# Exploring a nanobody interface with a bacterial antidote protein

The binder covers a largely helical surface of a bacterial putative addiction module antidote protein, where aromatic and small hydrophobic side chains lie among acidic ones. It is a nanobody, and it meets this surface through its CDR1 and CDR3 loops.

Target sequence: MEKIKTRPFDPARYLETEEDMAVYLTAALQEDDPALVGVVLGDIIRAYGMTQVAKLTGLSRTSLYKAFSADGNPSMGTVLKVIHALGISLSAARVPEAPAVSKTARKKPPKRVPASVPARATV

Starting nanobody: EVQLLESGGGLVQPGGSLRLSCAASGRIDSVDAMGWFRQAPGKGREFVATIRLSDGTTYYGDSVKGRFTISRDNSKNTAYLQMNSLRAEDTAVYYCAAGNLVPYRGRRRFLAMYWGQGTQVTVSS

Predicted structure:
Amino acid sequence: MEKIKTRPFDPARYLETEEDMAVYLTAALQEDDPALVGVVLGDIIRAYGMTQVAKLTGLSRTSLYKAFSADGNPSMGTVLKVIHALGISLSAARVPEAPAVSKTARKKPPKRVPASVPARATV
Amino acid sequence: EVQLLESGGGLVQPGGSLRLSCAASGRIDSVDAMGWFRQAPGKGREFVATIRLSDGTTYYGDSVKGRFTISRDNSKNTAYLQMNSLRAEDTAVYYCAAGNLVPYRGRRRFLAMYWGQGTQVTVSS
């Protein structure tokens, strides 16, 4: 009786909402690895619907498969078409500097507690 | 959509042990793995360990193999990191993460989609 479960091979199964897709892409972009970004976009395209993405972008399904495989190298234009079709926009932020710790942290002096602050959810 | 809450950090002597917990809530079925990263002062984030939620498979960073063990409790949506034989260089803020193990060029990459707030672990005499 072969009741050995096969391993999930496709992260697309876990991407149920467009917000999941955007968070997943953000994680990939933070790894500074263009090939990984391509693979992750392939996962997202399959979760969203390959036929729908092909329709929205005007690209063939074959082109999407090739561009967003582990061996693909999609142009930035192709990437942006897909991202736009998915309802995602890109933005840029400054990367925090690697020695964000301390050499400049002369610790702020402990601040004095003000005379009365209700609430404490504070900061 | 997944919230993560770490606990269990603290001060411990070299050679000691500590157990971290990470409770997950929200849309937990949108992720296939939980894990831990750490960040020591002045350093970048370092992968520590991950566990696949569906089958319990574990992976470890080279610097912690043999000393740390990751586990999970399905009924509580909680991952644990048992840290033994602690050393001064293990001092860091430890962050729980949840995300996916992505197959990638013959390997797996844990892509963290959601992060906890971190818990401080300090190993000092």
């Amino acid at each position: 009786m072969e009741k050995i479960k096969t391993r999930p091979f496709d992260p697309a199964r876990y991407l149920e909402t467009e917000e999941d897709m955007a968070v997943y892409l953000t994680a990939a972009l933070q790894e500074d690895d263009p090939a990984l970004v391509g693979v992750v976009l392939g996962d997202i395209i399959r979760a969203y619907g390959m036929t729908q993405v092909a329709k929205l972008t005007g690209l063939s399904r074959t082109s999407l498969y090739k561009a967003f495989s582990a061996d693909g190298n999609p142009s930035m234009g192709t990437v942006l078409k897909v991202i736009h079709a998915l309802g995602i926009s890109l933005s840029a932020a400054r990367v925090p500097e690697a020695p964000a710790v301390s050499k400049t942290a002369r610790k702020k002096p402990p601040k004095r507690v003000p005379a009365s602050v209700p609430a404490r959810a504070t900061v | 959509e997944v919230q993560l809450l770490e606990s269990g950090g603290g001060l411990v002597q070299p050679g000691g042990s500590l157990r971290l917990s990470c409770a997950a809530s929200g849309r937990i079925d949108s992720v296939d793995a939980m894990g831990w990263f750490r960040q020591a002062p002045g350093k970048g984030r370092e992968f520590v360990a991950t566990i696949r939620l569906s089958d319990g498979t574990t992976y470890y960073g080279d610097s912690v193999k043999g000393r740390f063990t990751i586990s999970r409790d399905n009924s509580k949506n909680t991952a644990y990191l048992q840290m033994n034989s602690l050393r001064a260089e293990d001092t860091a803020v430890y962050y729980c993460a949840a995300g996916n193990l992505v197959p990638y060029r013959g390997r797996r990459r844990f892509l963290a989609m959601y992060w906890g707030q971190g818990t401080q672990v300090t190993v000092s005499s």

Structures and binding changes alike come from computer prediction, and none is measured in the lab. Residues are numbered sequentially along each chain, without an antibody numbering scheme. Each step modifies the incumbent, the best design so far.

## 1. V102Y/Y104K

What does V102Y/Y104K do in CDR3?

Result: Predicted binding is far weaker, and the starting design stays. In the incumbent, binder Val102 rests against target Tyr24, while binder Tyr104 hydrogen-bonds to target Asp33 and lies against Ala35 and Leu36. The variant cannot be placed reliably. Extra bulk at 102 or the lost ring at 104 could be responsible.

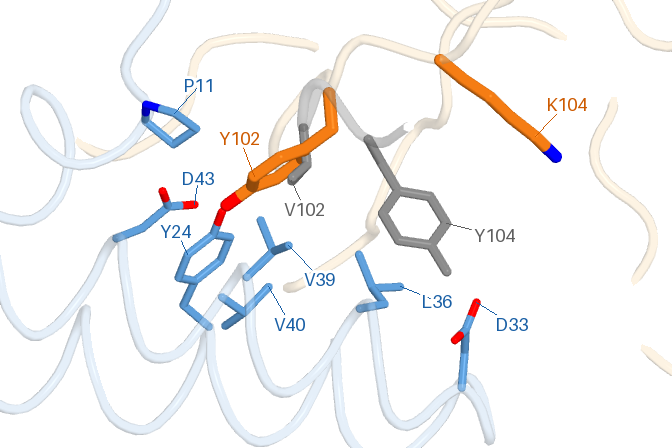
V102Y/Y104K overlaid on the earlier pose, with old side chains gray, new ones orange and target residues, including Tyr24, Asp33 and Leu36, blue. Only one of the repeated predictions is pictured each time, with dashes for its possible hydrogen bonds; the discussion ignores those that don't recur across predictions.

## 2. M113F

How does M113F, an aromatic substitution in CDR3, fare?

Result: It comes out far behind in the prediction. Binder Met113 fits against target Val23 and Tyr24, and with phenylalanine no dependable binding arrangement emerges. Both side chains are hydrophobic, which suggests that methionine's slim, flexible shape matters here.

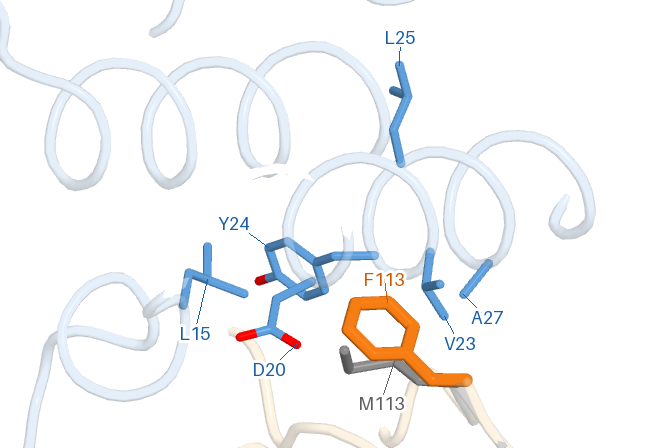
M113F superimposed on the earlier pose, near target Asp20, Val23, Tyr24 and Ala27.

## 3. V102I

What happens when V102I adds a carbon to this CDR3 side chain?

Result: Predicted affinity rises, and V102I is carried forward. Where valine touches target Tyr24, isoleucine meets target Pro11, which binder Pro103 gives up. Binder Tyr104 also gains contact with target Val39 and a hydrogen bond to the backbone of Leu36. The benefit may therefore come from a better seating of the loop as a whole.

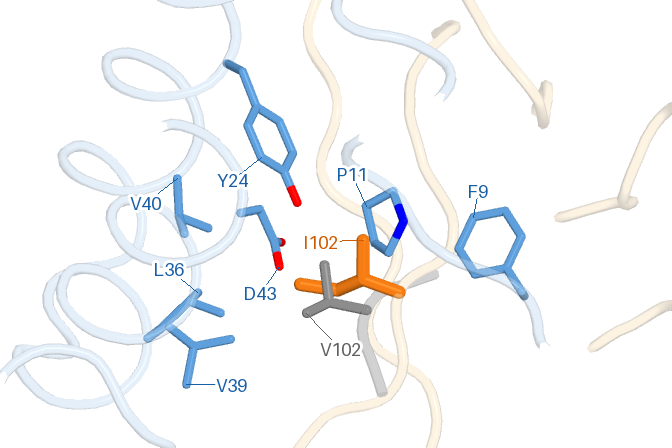
V102I among target residues including Pro11, Tyr24, Leu36 and Val39.

## 4. S30P/M113W

What follows from S30P/M113W, spanning CDR1 and CDR3?

Result: Predicted affinity falls sharply. Binder Ser30 only grazes target Tyr14 and Asp20, whereas Met113 sits against target Val23 and Tyr24. The variant's position on the target is uncertain. A poor fit for tryptophan would agree with step 2, although proline may also distort CDR1.

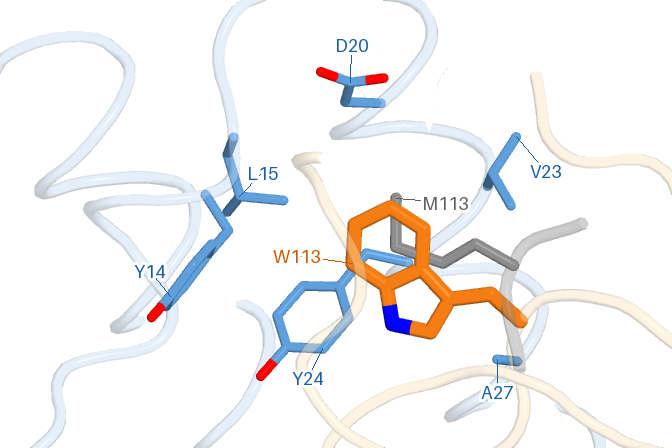
M113W beside target Tyr14, Asp20, Val23 and Tyr24.

## 5. Y104F/F110R

How does the design respond to Y104F/F110R in CDR3?

Result: The pair comes out far behind in the prediction. Binder Phe104 still lies against target Asp33, Ala35, Leu36 and Val39, but without a hydroxyl it loses the hydrogen bonds to Asp33 and the Leu36 backbone. Binder Phe110 has no consistent contact at this stage, and its arginine replacement just brushes target Glu31. The nanobody also shifts. The missing hydrogen bonds are a plausible cause, but neither substitution is tested alone.

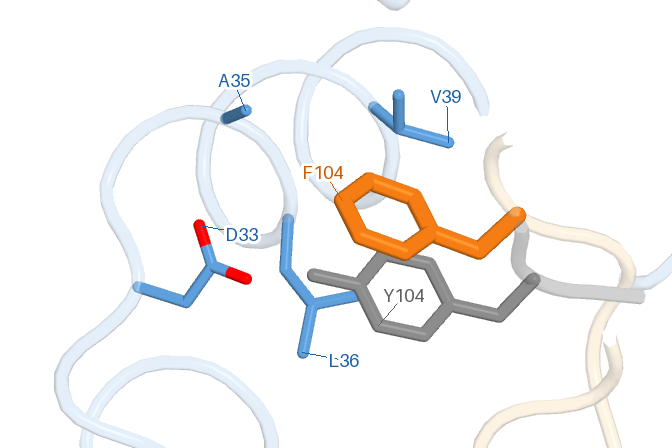
Y104F with target Asp33, Ala35, Leu36 and Val39.

## 6. L111P/Y114L

What is the effect of L111P/Y114L, further along CDR3?

Result: Predicted binding is much weaker. Binder Leu111 nestles among target Tyr24, Ala27, Ala28 and Glu31, and binder Tyr114 covers target Val23. The variant yields no trustworthy placement. Proline shortens the side chain and constrains the backbone, while leucine lacks tyrosine's flat face, so either might disturb the fit against this helix.

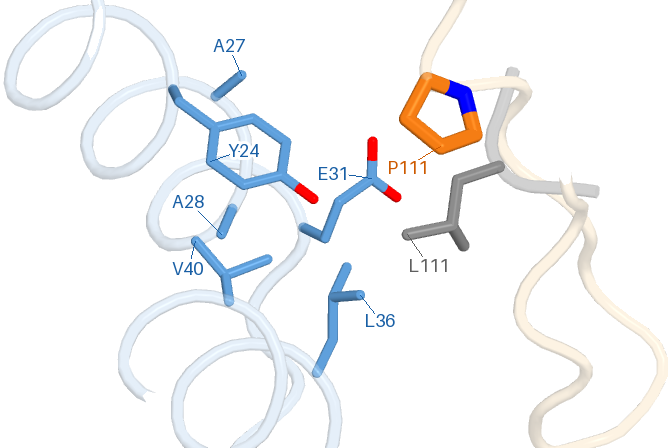
L111P near target Tyr24, Ala27, Ala28 and Glu31.

## 7. Y104E/L111Q

What do the polar CDR3 substitutions Y104E/L111Q bring?

Result: Predicted affinity decreases greatly. In the incumbent, Tyr104 covers target Ala35, Leu36 and Val39, and Leu111 covers target Tyr24, Ala27 and Ala28. The new contacts cannot be read with confidence. Polar side chains probably suit these hydrophobic patches poorly, though this step cannot divide the loss between them.

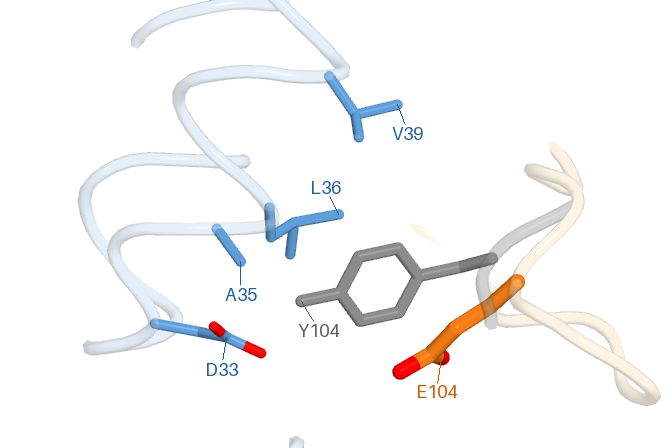
Y104E mapped onto the earlier pose, with target Asp33, Ala35, Leu36 and Val39.

## 8. Y104W

How does the larger ring of Y104W compare?

Result: Predicted binding is weaker, so tyrosine stays. Binder Trp104 keeps the contacts with target Ala35, Leu36 and Val39, but loses those with Asp33 and the hydrogen bond to the Leu36 backbone. An aromatic ring seems to do only part of the job, with tyrosine's hydroxyl supplying the rest.

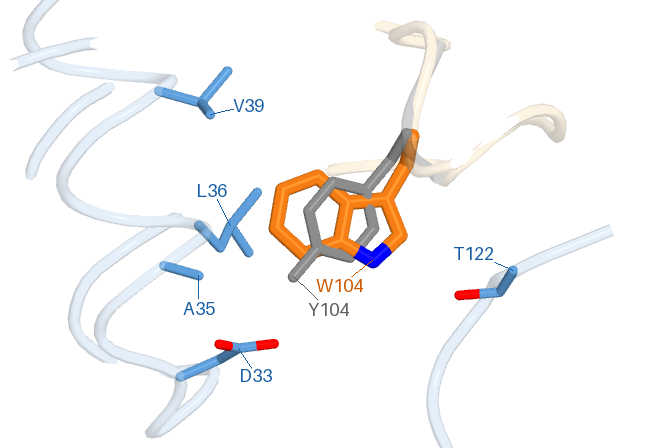
Y104W, with the old binder overlaid on the new pose, near target Asp33, Ala35, Leu36 and Val39.

## 9. Y104E

What does Y104E do by itself?

Result: Predicted affinity falls steeply. The ring contacts and hydrogen bonds of binder Tyr104 give way to a complex too uncertain to interpret. Glutamate offers little hydrophobic surface and would bring negative charge near target Asp33, both likely drawbacks. This substitution could account for step 7 on its own, leaving the effect of L111Q unknown.

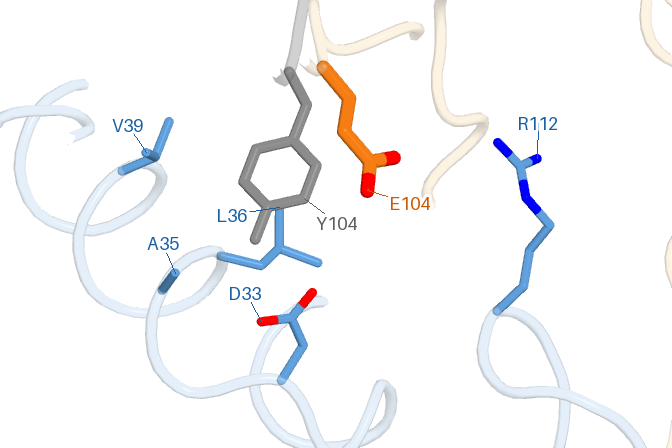
Y104E set onto the earlier pose, with target Asp33, Ala35, Leu36, Val39 and Arg112.

## 10. D32N/L111I

Where does D32N/L111I, in CDR1 and CDR3, leave the design?

Result: It comes out ahead in the prediction, and both substitutions join V102I in the incumbent. Binder Asn32 touches target Phe9 and Tyr14, as the aspartate does just before it. Binder Ile111 keeps target Tyr24 and Ala27 but exchanges Ala28 and Glu31 for Leu36. Binder Tyr104 no longer presses against target Asp33, though their hydrogen bond remains. Removing a negative charge near an acidic surface may help, as may the more hydrophobic contacts at 111, but the two cannot be separated.

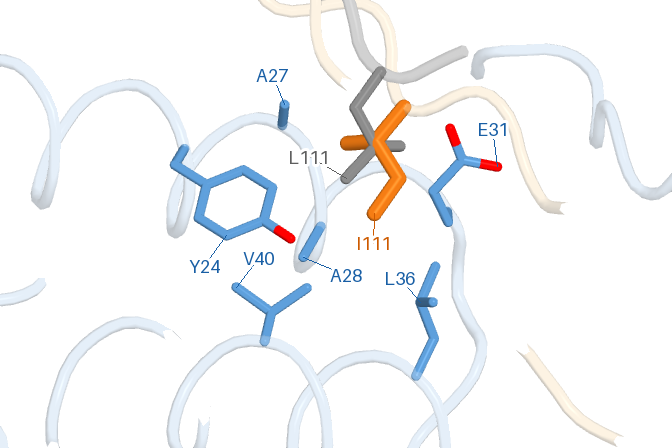
L111I surrounded by target Tyr24, Ala27, Ala28, Glu31 and Leu36.

## 11. N100L

What changes with N100L near the start of CDR3?

Result: Predicted affinity increases, and the incumbent takes on N100L. Binder Asn100 contacts target Tyr24, while leucine reaches both Tyr24 and Tyr14. A nonpolar side chain plausibly suits these aromatic rings better than an amide does. Elsewhere, binder Arg45 leaves target Ala119, and binder Arg109 parts from target Arg120, which may relieve some charge repulsion.

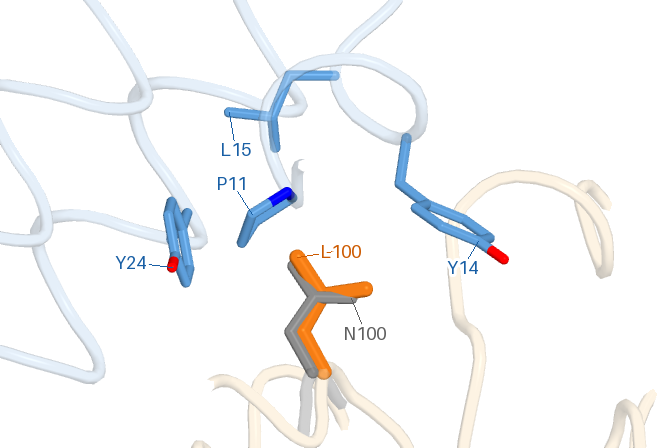
N100L with target Pro11, Tyr14, Leu15 and Tyr24.

## 12. Y104P

What happens when Y104P puts proline into CDR3?

Result: Predicted binding is far weaker. Binder Tyr104 bonds to target Asp33 and the Leu36 backbone while covering the neighbouring hydrophobic side chains. Proline makes no lasting contact, and the nanobody changes position. This supports the reading that tyrosine anchors the loop.

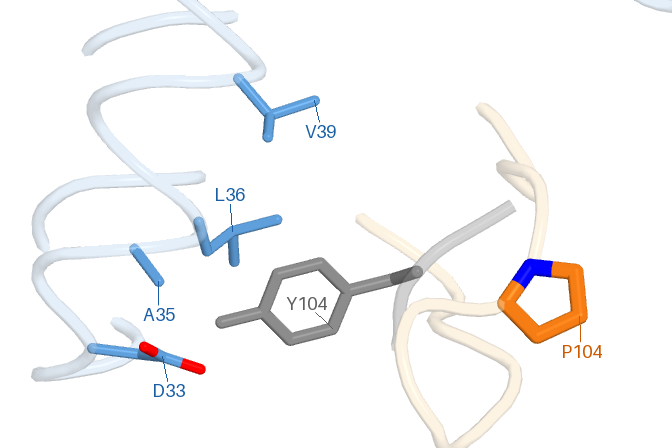
Y104P alongside target Asp33, Ala35, Leu36 and Val39.

## 13. Y59T

How does Y59T in CDR2 affect the interface?

Result: Predicted affinity is essentially unchanged, and the incumbent stays. Binder Tyr59 touches Val123 at the end of the target's tail, a contact that the shorter threonine does not maintain. Binder Asn32 also loses target Phe9. Neither contact appears to contribute much.

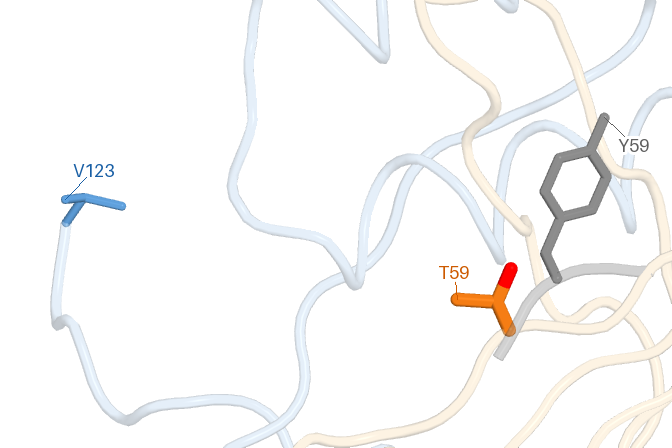
Y59T and target Val123.

## 14. Y114I

What comes of Y114I at the end of CDR3?

Result: The variant comes out far behind in the prediction. Binder Tyr114 leans on target Val23, whereas isoleucine finds no stable partner. Binder Asn32 again loses target Phe9, but that happens without evident cost in step 13. The likelier cause is the loss of tyrosine's reach and broad ring.

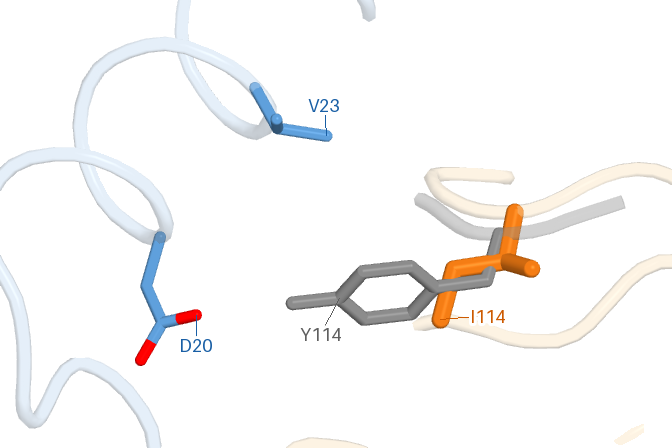
Y114I near target Asp20 and Val23.

## 15. I111D

What does the acidic CDR3 substitution I111D do?

Result: Predicted affinity decreases sharply, and isoleucine stays. Binder Ile111 sits against target Tyr24, Ala27 and Leu36, and the aspartate variant has no reliably modelled position. Burying a charge on this hydrophobic patch, close to target Glu31, is probably costly.

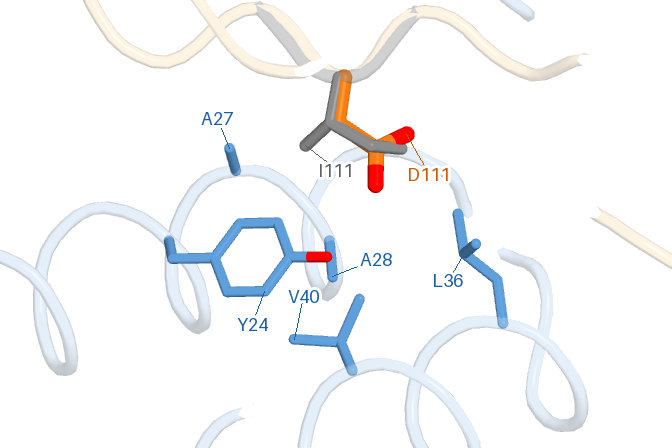
I111D overlaid on the earlier pose, with target Tyr24, Ala27, Ala28, Leu36 and Val40.

## What does this target want from a binder?

The best design carries D32N/N100L/V102I/L111I. Its predicted binding is far stronger than that of the starting nanobody, and its interface is modelled with confidence.

Final nanobody: EVQLLESGGGLVQPGGSLRLSCAASGRIDSVNAMGWFRQAPGKGREFVATIRLSDGTTYYGDSVKGRFTISRDNSKNTAYLQMNSLRAEDTAVYYCAAGLLIPYRGRRRFIAMYWGQGTQVTVSS

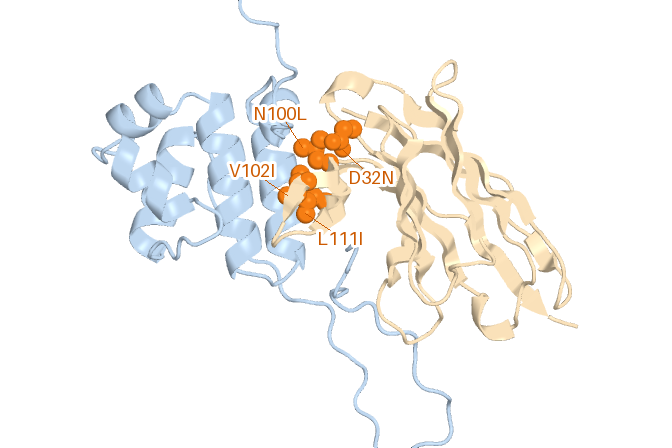
The whole final complex, with the target pale blue, the binder pale orange and side chains that differ from the start as orange spheres.

The predictions favor a CDR3 that lays closely fitting hydrophobic side chains on the target's helices. They prefer leucine at 100 against target Tyr14 and Tyr24, and isoleucine at 102 against target Pro11. Position 111 suits an aliphatic residue, with isoleucine favored when paired with asparagine at 32. Tyrosine is the preferred residue at 104, where it combines ring contacts with hydrogen bonds to target Asp33 and the Leu36 backbone. Around target Val23, the predictions favor keeping the binder's flexible Met113 and aromatic Tyr114.

Binder Arg27 forms salt bridges with target Glu16 and Asp20, as binder Arg109 does with Glu31 and Asp33, though no step tests their importance. Binder position 59 tolerates threonine. The changes to avoid, by these predictions, are acidic residues at 104 or 111, proline or tryptophan at 104, an aromatic ring at 113 and isoleucine at 114.